Side-chain edits in a minibinder against the phosphohistidine phosphatase SixA

The target, SixA from Pasteurellaceae (possibly one domain of the protein): MKIWIMRHAEAGFNAPSDSLRTLTPDGLAMAKAQGKKLGEQFKQQHIALDKLLVSPYIRAMQTKEALIEGMQAVDFSQNFSNIEEQWDGITPDGIAESVLDYLSFLREEGARNVLIVSHLPLVFELVQALTQFQASVHFYPAVVAEIDWHRNNGQLISSI

The starting design, a helical minibinder of 70 residues: SERLKRLAEKLAKIMGYDSIDDLTDDEIINLVRDAVIEMFGPSEEFERIAKKGLETGDLEEAMAELAKFT

A model of the two together, with the target as the first chain:
Amino acid sequence: MKIWIMRHAEAGFNAPSDSLRTLTPDGLAMAKAQGKKLGEQFKQQHIALDKLLVSPYIRAMQTKEALIEGMQAVDFSQNFSNIEEQWDGITPDGIAESVLDYLSFLREEGARNVLIVSHLPLVFELVQALTQFQASVHFYPAVVAEIDWHRNNGQLISSI
Amino acid sequence: SERLKRLAEKLAKIMGYDSIDDLTDDEIINLVRDAVIEMFGPSEEFERIAKKGLETGDLEEAMAELAKFT
């Protein structure tokens, strides 16, 4: 299974609560730029996403929308609504072990290519857990880590 | 708040602690700064926020400021 782990893009602080913080203009632009990079990769490698997991937080949902716009801008498209899932297990309070359990379930169901849009600290914890604490990534806003995960052994392939 | 406490417990686990229950407020502020540096990389802004929290003794304000980068 190949897994792309993305931290949501830059969000502002002018909001009624943390859960209502929205992306900045720079955050939207960076999420779209990452979408262009991933769209080119997926075209070149003949990758189709099987699942797109997104935190229900507005800033994660906005990141996902801008990401898809970027992919489409480089002519990578698929029926994203069929593979999207909002999941409470990847909010900021998410537990890495629970995410690994769900990824194992998705893999047993035949999923090969999974993209996750989530938050710190969880995205950092996921990279460590998937790689048996052999790799770490500095998760600036919109950073995407690519992991190749076989059984219980994950390898960090790249981060952009 | 309970959200900030849960976040501190997660960051403590990342830094190799079992829990924050036996840590002083100053130890928690330093732990959270170090965890944020581990996840983001070093920044003078994290150092300033932690230094202010240590000087004022306001753990909750320091945590809220550092949590903005998580």

The site centered on a hydrophobic patch formed by the target's Leu120, Pro121 and Phe124, bordered by acidic Asp93 and Glu125. The binder's first helix lay against Pro121 and these acids, its second helix met the patch and the target's loop around Phe139, and its C-terminal end reached the target's Phe13 and Leu120. All structures and binding effects here are computed estimates that experiments would have to confirm.

The first step applied R3E/K10A/K68R to the starting design, the initial baseline. The binder's Arg3 grazed the target's Asp18 and Lys68 rested on its Phe13, while Lys10 lay on the target's Pro121, hydrogen-bonded to the Gly94 backbone and formed a salt bridge with Glu125. The variant was predicted to bind far worse and was dropped. It had no reliable pose, so losing the Lys10 contacts is only one possible cause.

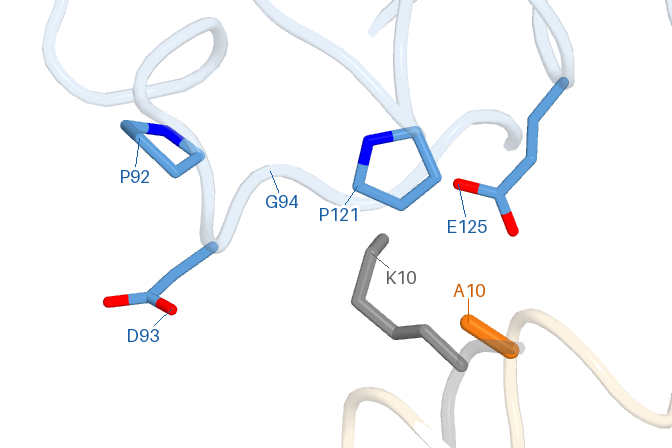
K10A near the target's Gly94, Pro121 and Glu125, with the old side chain gray, the new one orange and target residues blue. The close-ups each come from a single predicted structure, whose polar contacts are dashed; the text follows the consensus of the predictions, so the two can differ.

F40P/K68L replaced the binder's Phe40, which sat against the target's Arg7, Leu120, Tyr140 and Pro141, and the lysine on the target's Phe13. Predicted binding was again far worse. No dependable pose emerged, but proline lacks a backbone NH and may have distorted the end of helix 2, besides removing a broad contact.

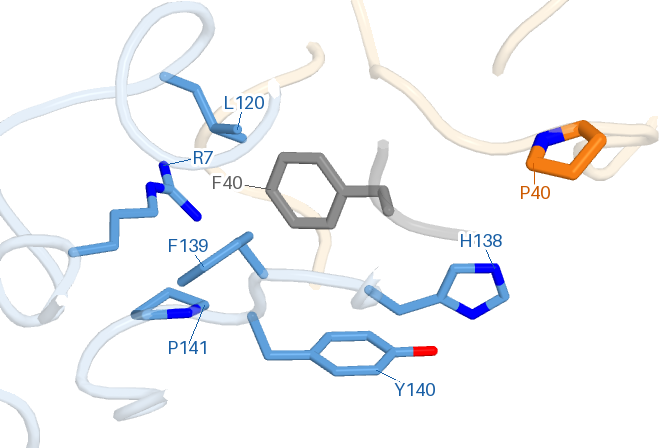
F40P, laid onto the earlier design's pose, beside the target's Arg7, Leu120, Tyr140 and Pro141.

V36F changed a valine in the binder's second helix that had no lasting contact with the target. This design was predicted to bind far better and became the baseline. Phe36 made no steady contact either, although the binder's Thr70 gained a backbone hydrogen bond to the target's Arg59. The larger ring may have improved the binder's internal packing and so positioned its interface residues.

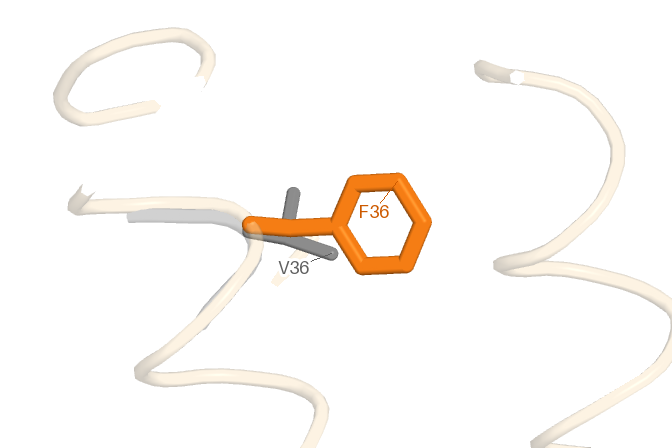
V36F, with no target residue close enough to be drawn.

Next came E38K/F40M/K51E. The binder's Glu38 lay on the target's Phe124, Phe40 occupied the site by the target's Arg7 and Leu120, and Lys51 had no steady contact. The combination was predicted to bind better, and all three edits were kept. Lys38 stayed on Phe124, while Met40 touched Arg7 and Leu120 and made a backbone hydrogen bond to the target's Tyr140. Flexible methionine may have let the backbone settle, and lysine may suit a target helix carrying Glu125, but this step did not separate their effects.

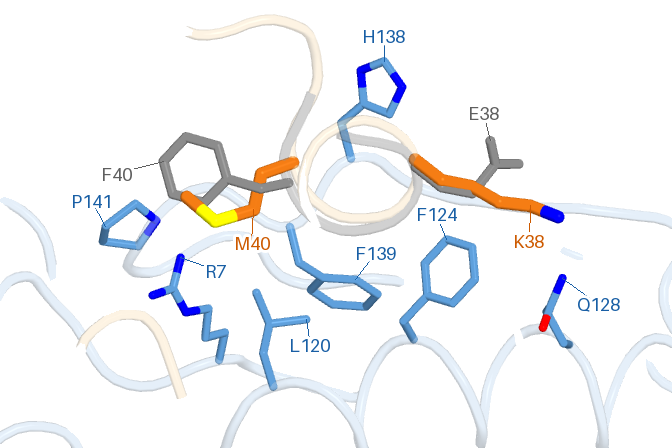
F40M and E38K near the target's Arg7, Leu120 and Phe124.

In L11M/K68M/F69Q, the binder's Leu11 had touched the target's Pro121, Lys68 had rested on its Phe13 with a backbone hydrogen bond to its Arg21, and Phe69 had a backbone bond to its Arg7. The prediction was for worse binding, so the baseline stood. Those contacts all survived, and Met68 added packing against Arg21, so they do not explain the decline. Polar glutamine may have supported the binder's last helix less well than phenylalanine.

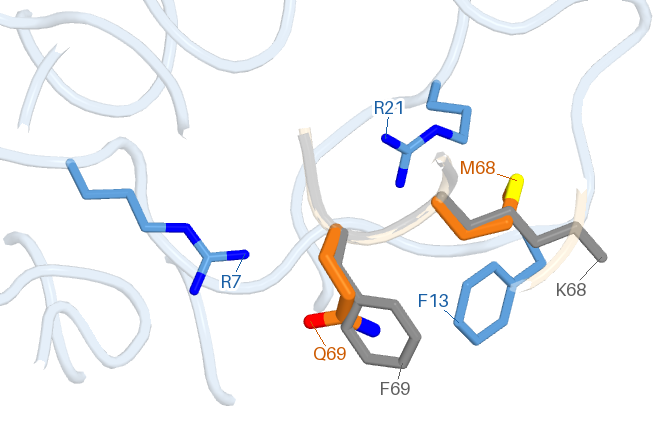
K68M and F69Q beside the target's Arg7, Phe13 and Arg21.

K10E/I14Y/M39H altered the lysine paired with the target's Glu125 and the isoleucine against its Phe124 and Glu125. The binder's Met39 had spanned the hydrophobic patch and bonded backbone to backbone with the target's Phe139. This variant was predicted to bind far worse. Glu10 put a negative charge near Glu125, Tyr14 made no steady contact, and the binder's Arg6 lost its salt bridge to the target's Asp93. His39 kept methionine's contacts, though with a more polar side chain. Charge repulsion and poorer packing probably both contributed.

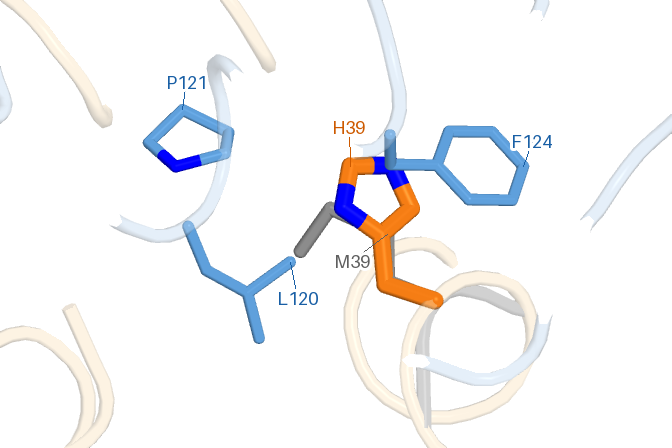
M39H against the target's Leu120, Pro121 and Phe124.

The next step was R3E/K38E/F69L. The binder's Arg3 had skimmed the target's Tyr57 and Asp93, Lys38 had lain on its Phe124, and Phe69 had bonded through the backbone to its Arg7. Binding was predicted to be worse. Glu3 had no steady contact, Glu38 only brushed the target's Phe124 and His138, and Leu69 kept the backbone bond. Two added acids may have been unwelcome near the site's acidic edge, though the lost ring could also have mattered.

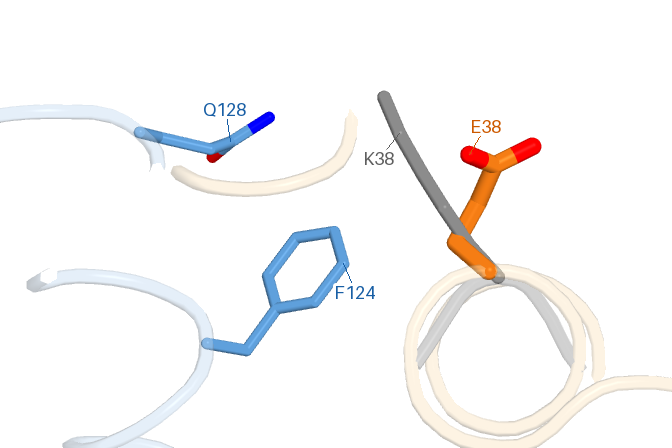
K38E near the target's Phe124 and Gln128.

K10R/L23F exchanged the lysine contacting the target's Gly94, Pro121 and Glu125, along with a binder loop leucine that had no regular target contact. Predicted binding was about the same, and neither edit was kept. Arg10 retained the salt bridge and added a hydrogen bond to the target's Pro92 backbone, while the binder's Arg6 lost its bridge to the target's Asp93. Gain and loss may have cancelled.

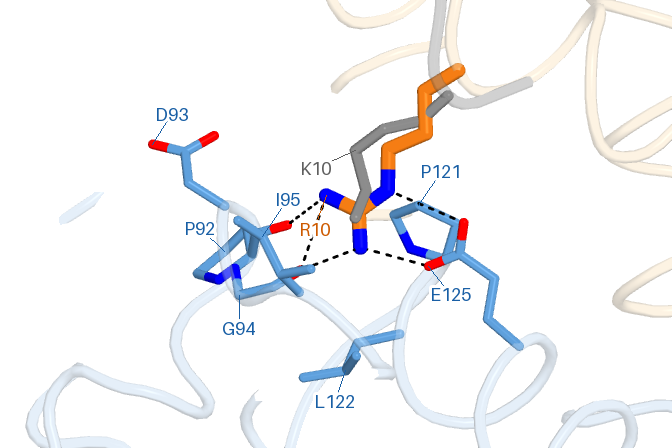
K10R among the target's Pro92, Asp93, Gly94, Pro121 and Glu125.

V32A/L66F changed residues in the binder's second and fourth helices, neither in steady contact with the target. The pair was predicted to bind better and was carried forward. The new residues also stayed off the target, while the binder's Lys10 gained contact with the target's Asp93 and Leu11 eased away from its Pro121. These small shifts offer little explanation, and repacking within the binder is a plausible cause.

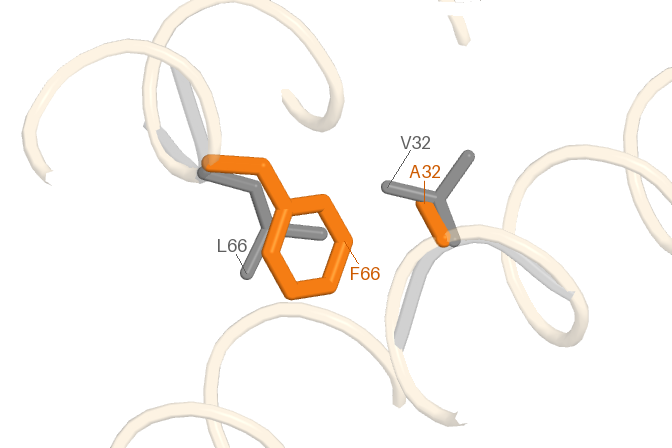
V32A and L66F, with no target residue near enough to be shown.

K10N/F36M/K68Y replaced the lysine bridging to the target's Glu125, the noncontacting Phe36, and the lysine at the target's Phe13 and Arg21. It was predicted to bind worse than the new baseline. Asn10 only grazed the target's Pro92 and Pro121, whereas Tyr68 kept its predecessor's contacts and added packing on Arg21. Weaker packing at position 10 or removal of the ring at 36 could account for the result.

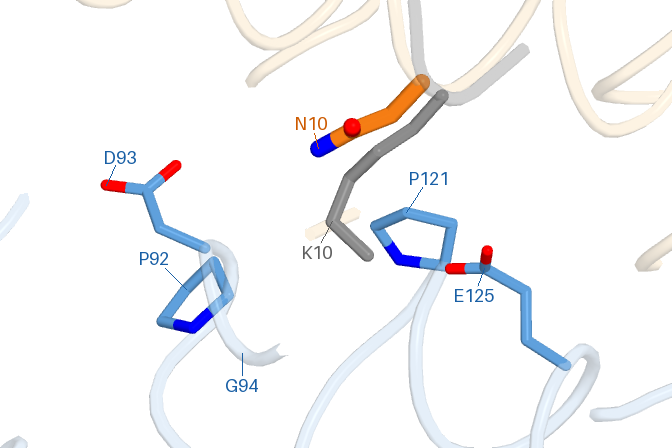
K10N near the target's Pro92, Pro121 and Glu125.

K10T/K68H edited the same two lysines, with the same starting contacts. Predicted binding was essentially unchanged, and the baseline stayed. Thr10 lay on the target's Pro121 without the salt bridge or hydrogen bond, and His68 preserved the contacts with the target's Phe13 and Arg21. The salt bridge therefore seemed dispensable here, unless histidine compensated for it.

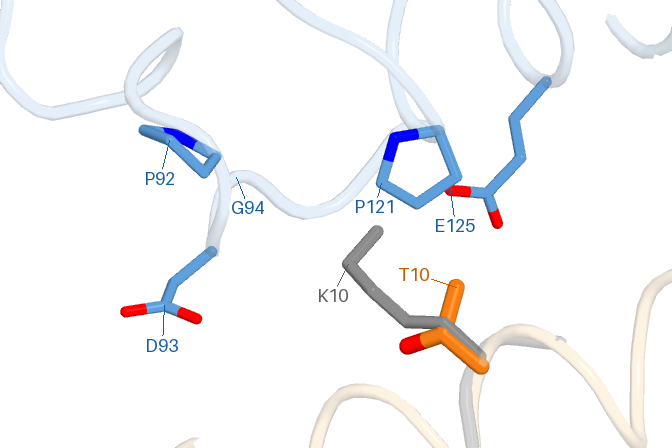
K10T near the target's Gly94, Pro121 and Glu125.

L11M was then made alone, at a binder leucine that by now only skimmed the target's Pro121. The variant was predicted to bind about equally well and was not adopted. Met11 made fuller contact with Pro121, apparently to little effect. This suggests that the earlier L11M/K68M/F69Q decline came from the C-terminal edits, although the baseline differed.

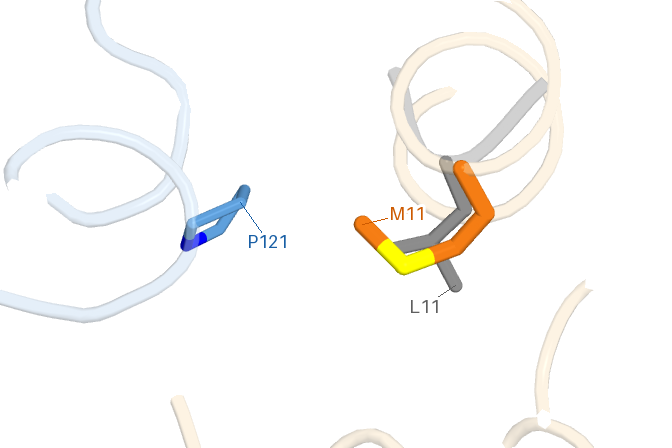
L11M beside the target's Pro121.

T70F replaced the binder's last residue, which touched the target's Leu120 and made backbone hydrogen bonds to its Arg21 and Arg59. Worse binding was predicted. Phe70 spread across the target's Pro92, Leu120 and Pro121 and traded the Arg21 bond for one to His8, while the binder's Leu7 lost its hold on Pro121. The ring probably competed with helix 1 for that surface.

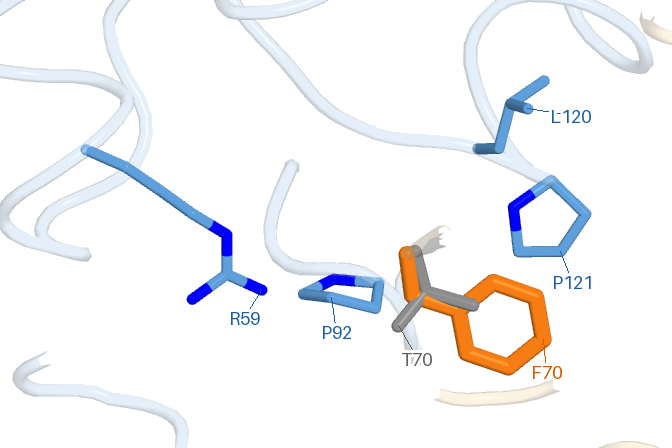
T70F among the target's Arg59, Pro92, Leu120 and Pro121.

K38R changed the binder lysine lying on the target's Phe124. It left predicted binding about level, and lysine was retained. Arg38 kept that contact and added a hydrogen bond to the target's Gln128, but the binder's Thr70 lost its bond to the target's Arg21. Either long, positive side chain appeared to serve.

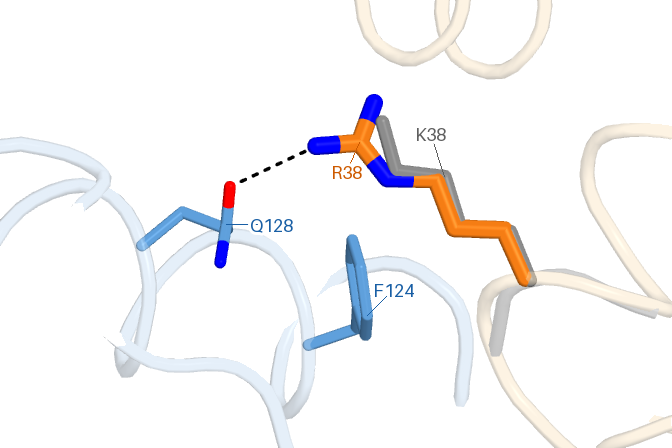
K38R beside the target's Phe124 and Gln128.

In L7P/F36I/A67G, the binder's Leu7 had rested on the target's Pro121, Phe36 had no steady contact, and Ala67 had brushed the target's Asp18. The design was predicted to bind worse. None of the new residues held a target contact, although the binder's Ile14 now reached Pro121. Proline and glycine both tend to destabilize helices, which may have compounded the loss of Leu7 and Phe36.

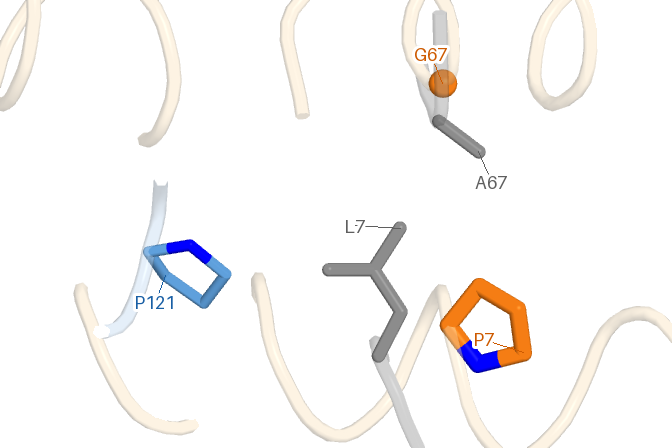
L7P and A67G, shown with the target's Pro121.

M40Q/T70W replaced two binder residues that touched the target's Leu120, with Met40 also meeting its Arg7 and Tyr140, and Thr70 its Arg21 and Arg59. This variant was predicted to bind far worse. Gln40 hydrogen-bonded to Arg7 and lay against the target's Phe139 and Tyr140, while Trp70 moved onto its Pro92 and Pro121. Both had left Leu120, a likely cost that new contacts elsewhere, including one from the binder's Phe36 to that leucine, did not offset.

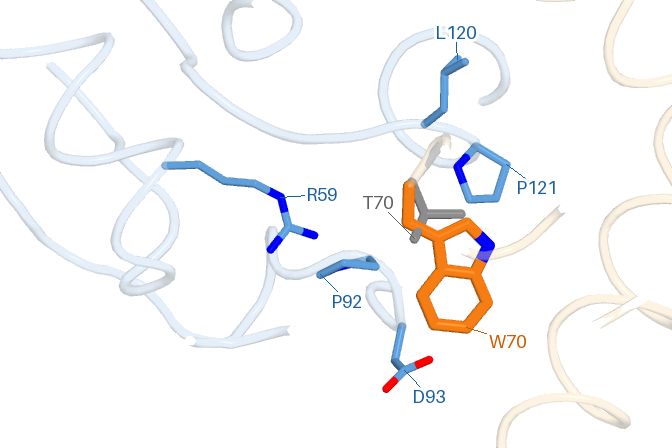
T70W near the target's Arg59, Pro92, Leu120 and Pro121.

The best design overall carried V32A/V36F/E38K/F40M/K51E/L66F. It was predicted to bind far better than the start, with a confidently modelled interface.

Its sequence: SERLKRLAEKLAKIMGYDSIDDLTDDEIINLARDAFIKMMGPSEEFERIAEKGLETGDLEEAMAEFAKFT

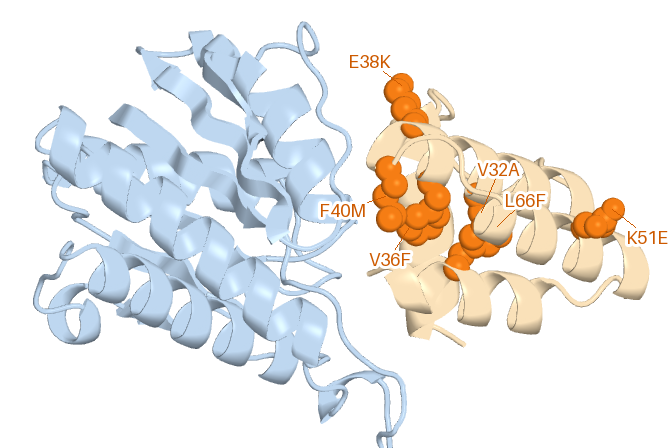
The whole final complex, with the target pale blue, the binder pale orange and side chains that differ from the start as orange spheres.

The predictions favored a binder that covers the target's Leu120, Pro121 and Phe124 with aliphatic side chains, here Leu7, Ile14, Met39 and Met40. Around these, they favored the binder's Arg6 facing the target's Asp93, and lysine or arginine at position 38 on its Phe124. Binder position 10 accepted lysine, arginine or, alongside His68, threonine, all of which lay against the target's Pro121. Backbone hydrogen bonds tied binder positions 39 and 40 to the target's Phe139 and Tyr140, and positions 68 to 70 to its Arg7, Arg21 and Arg59, with lysine or histidine at 68 on its Phe13 and a small threonine at 70. Away from direct contact, the predictions favored phenylalanine at binder position 36 and the Ala32/Phe66 pair.

They disfavored a bulky aromatic at binder position 70. On the weaker evidence of combined edits, they also argued against proline in the interface helices, acids at positions 3, 10 and 38, polar replacements for Met39 and Met40, and giving up Phe69.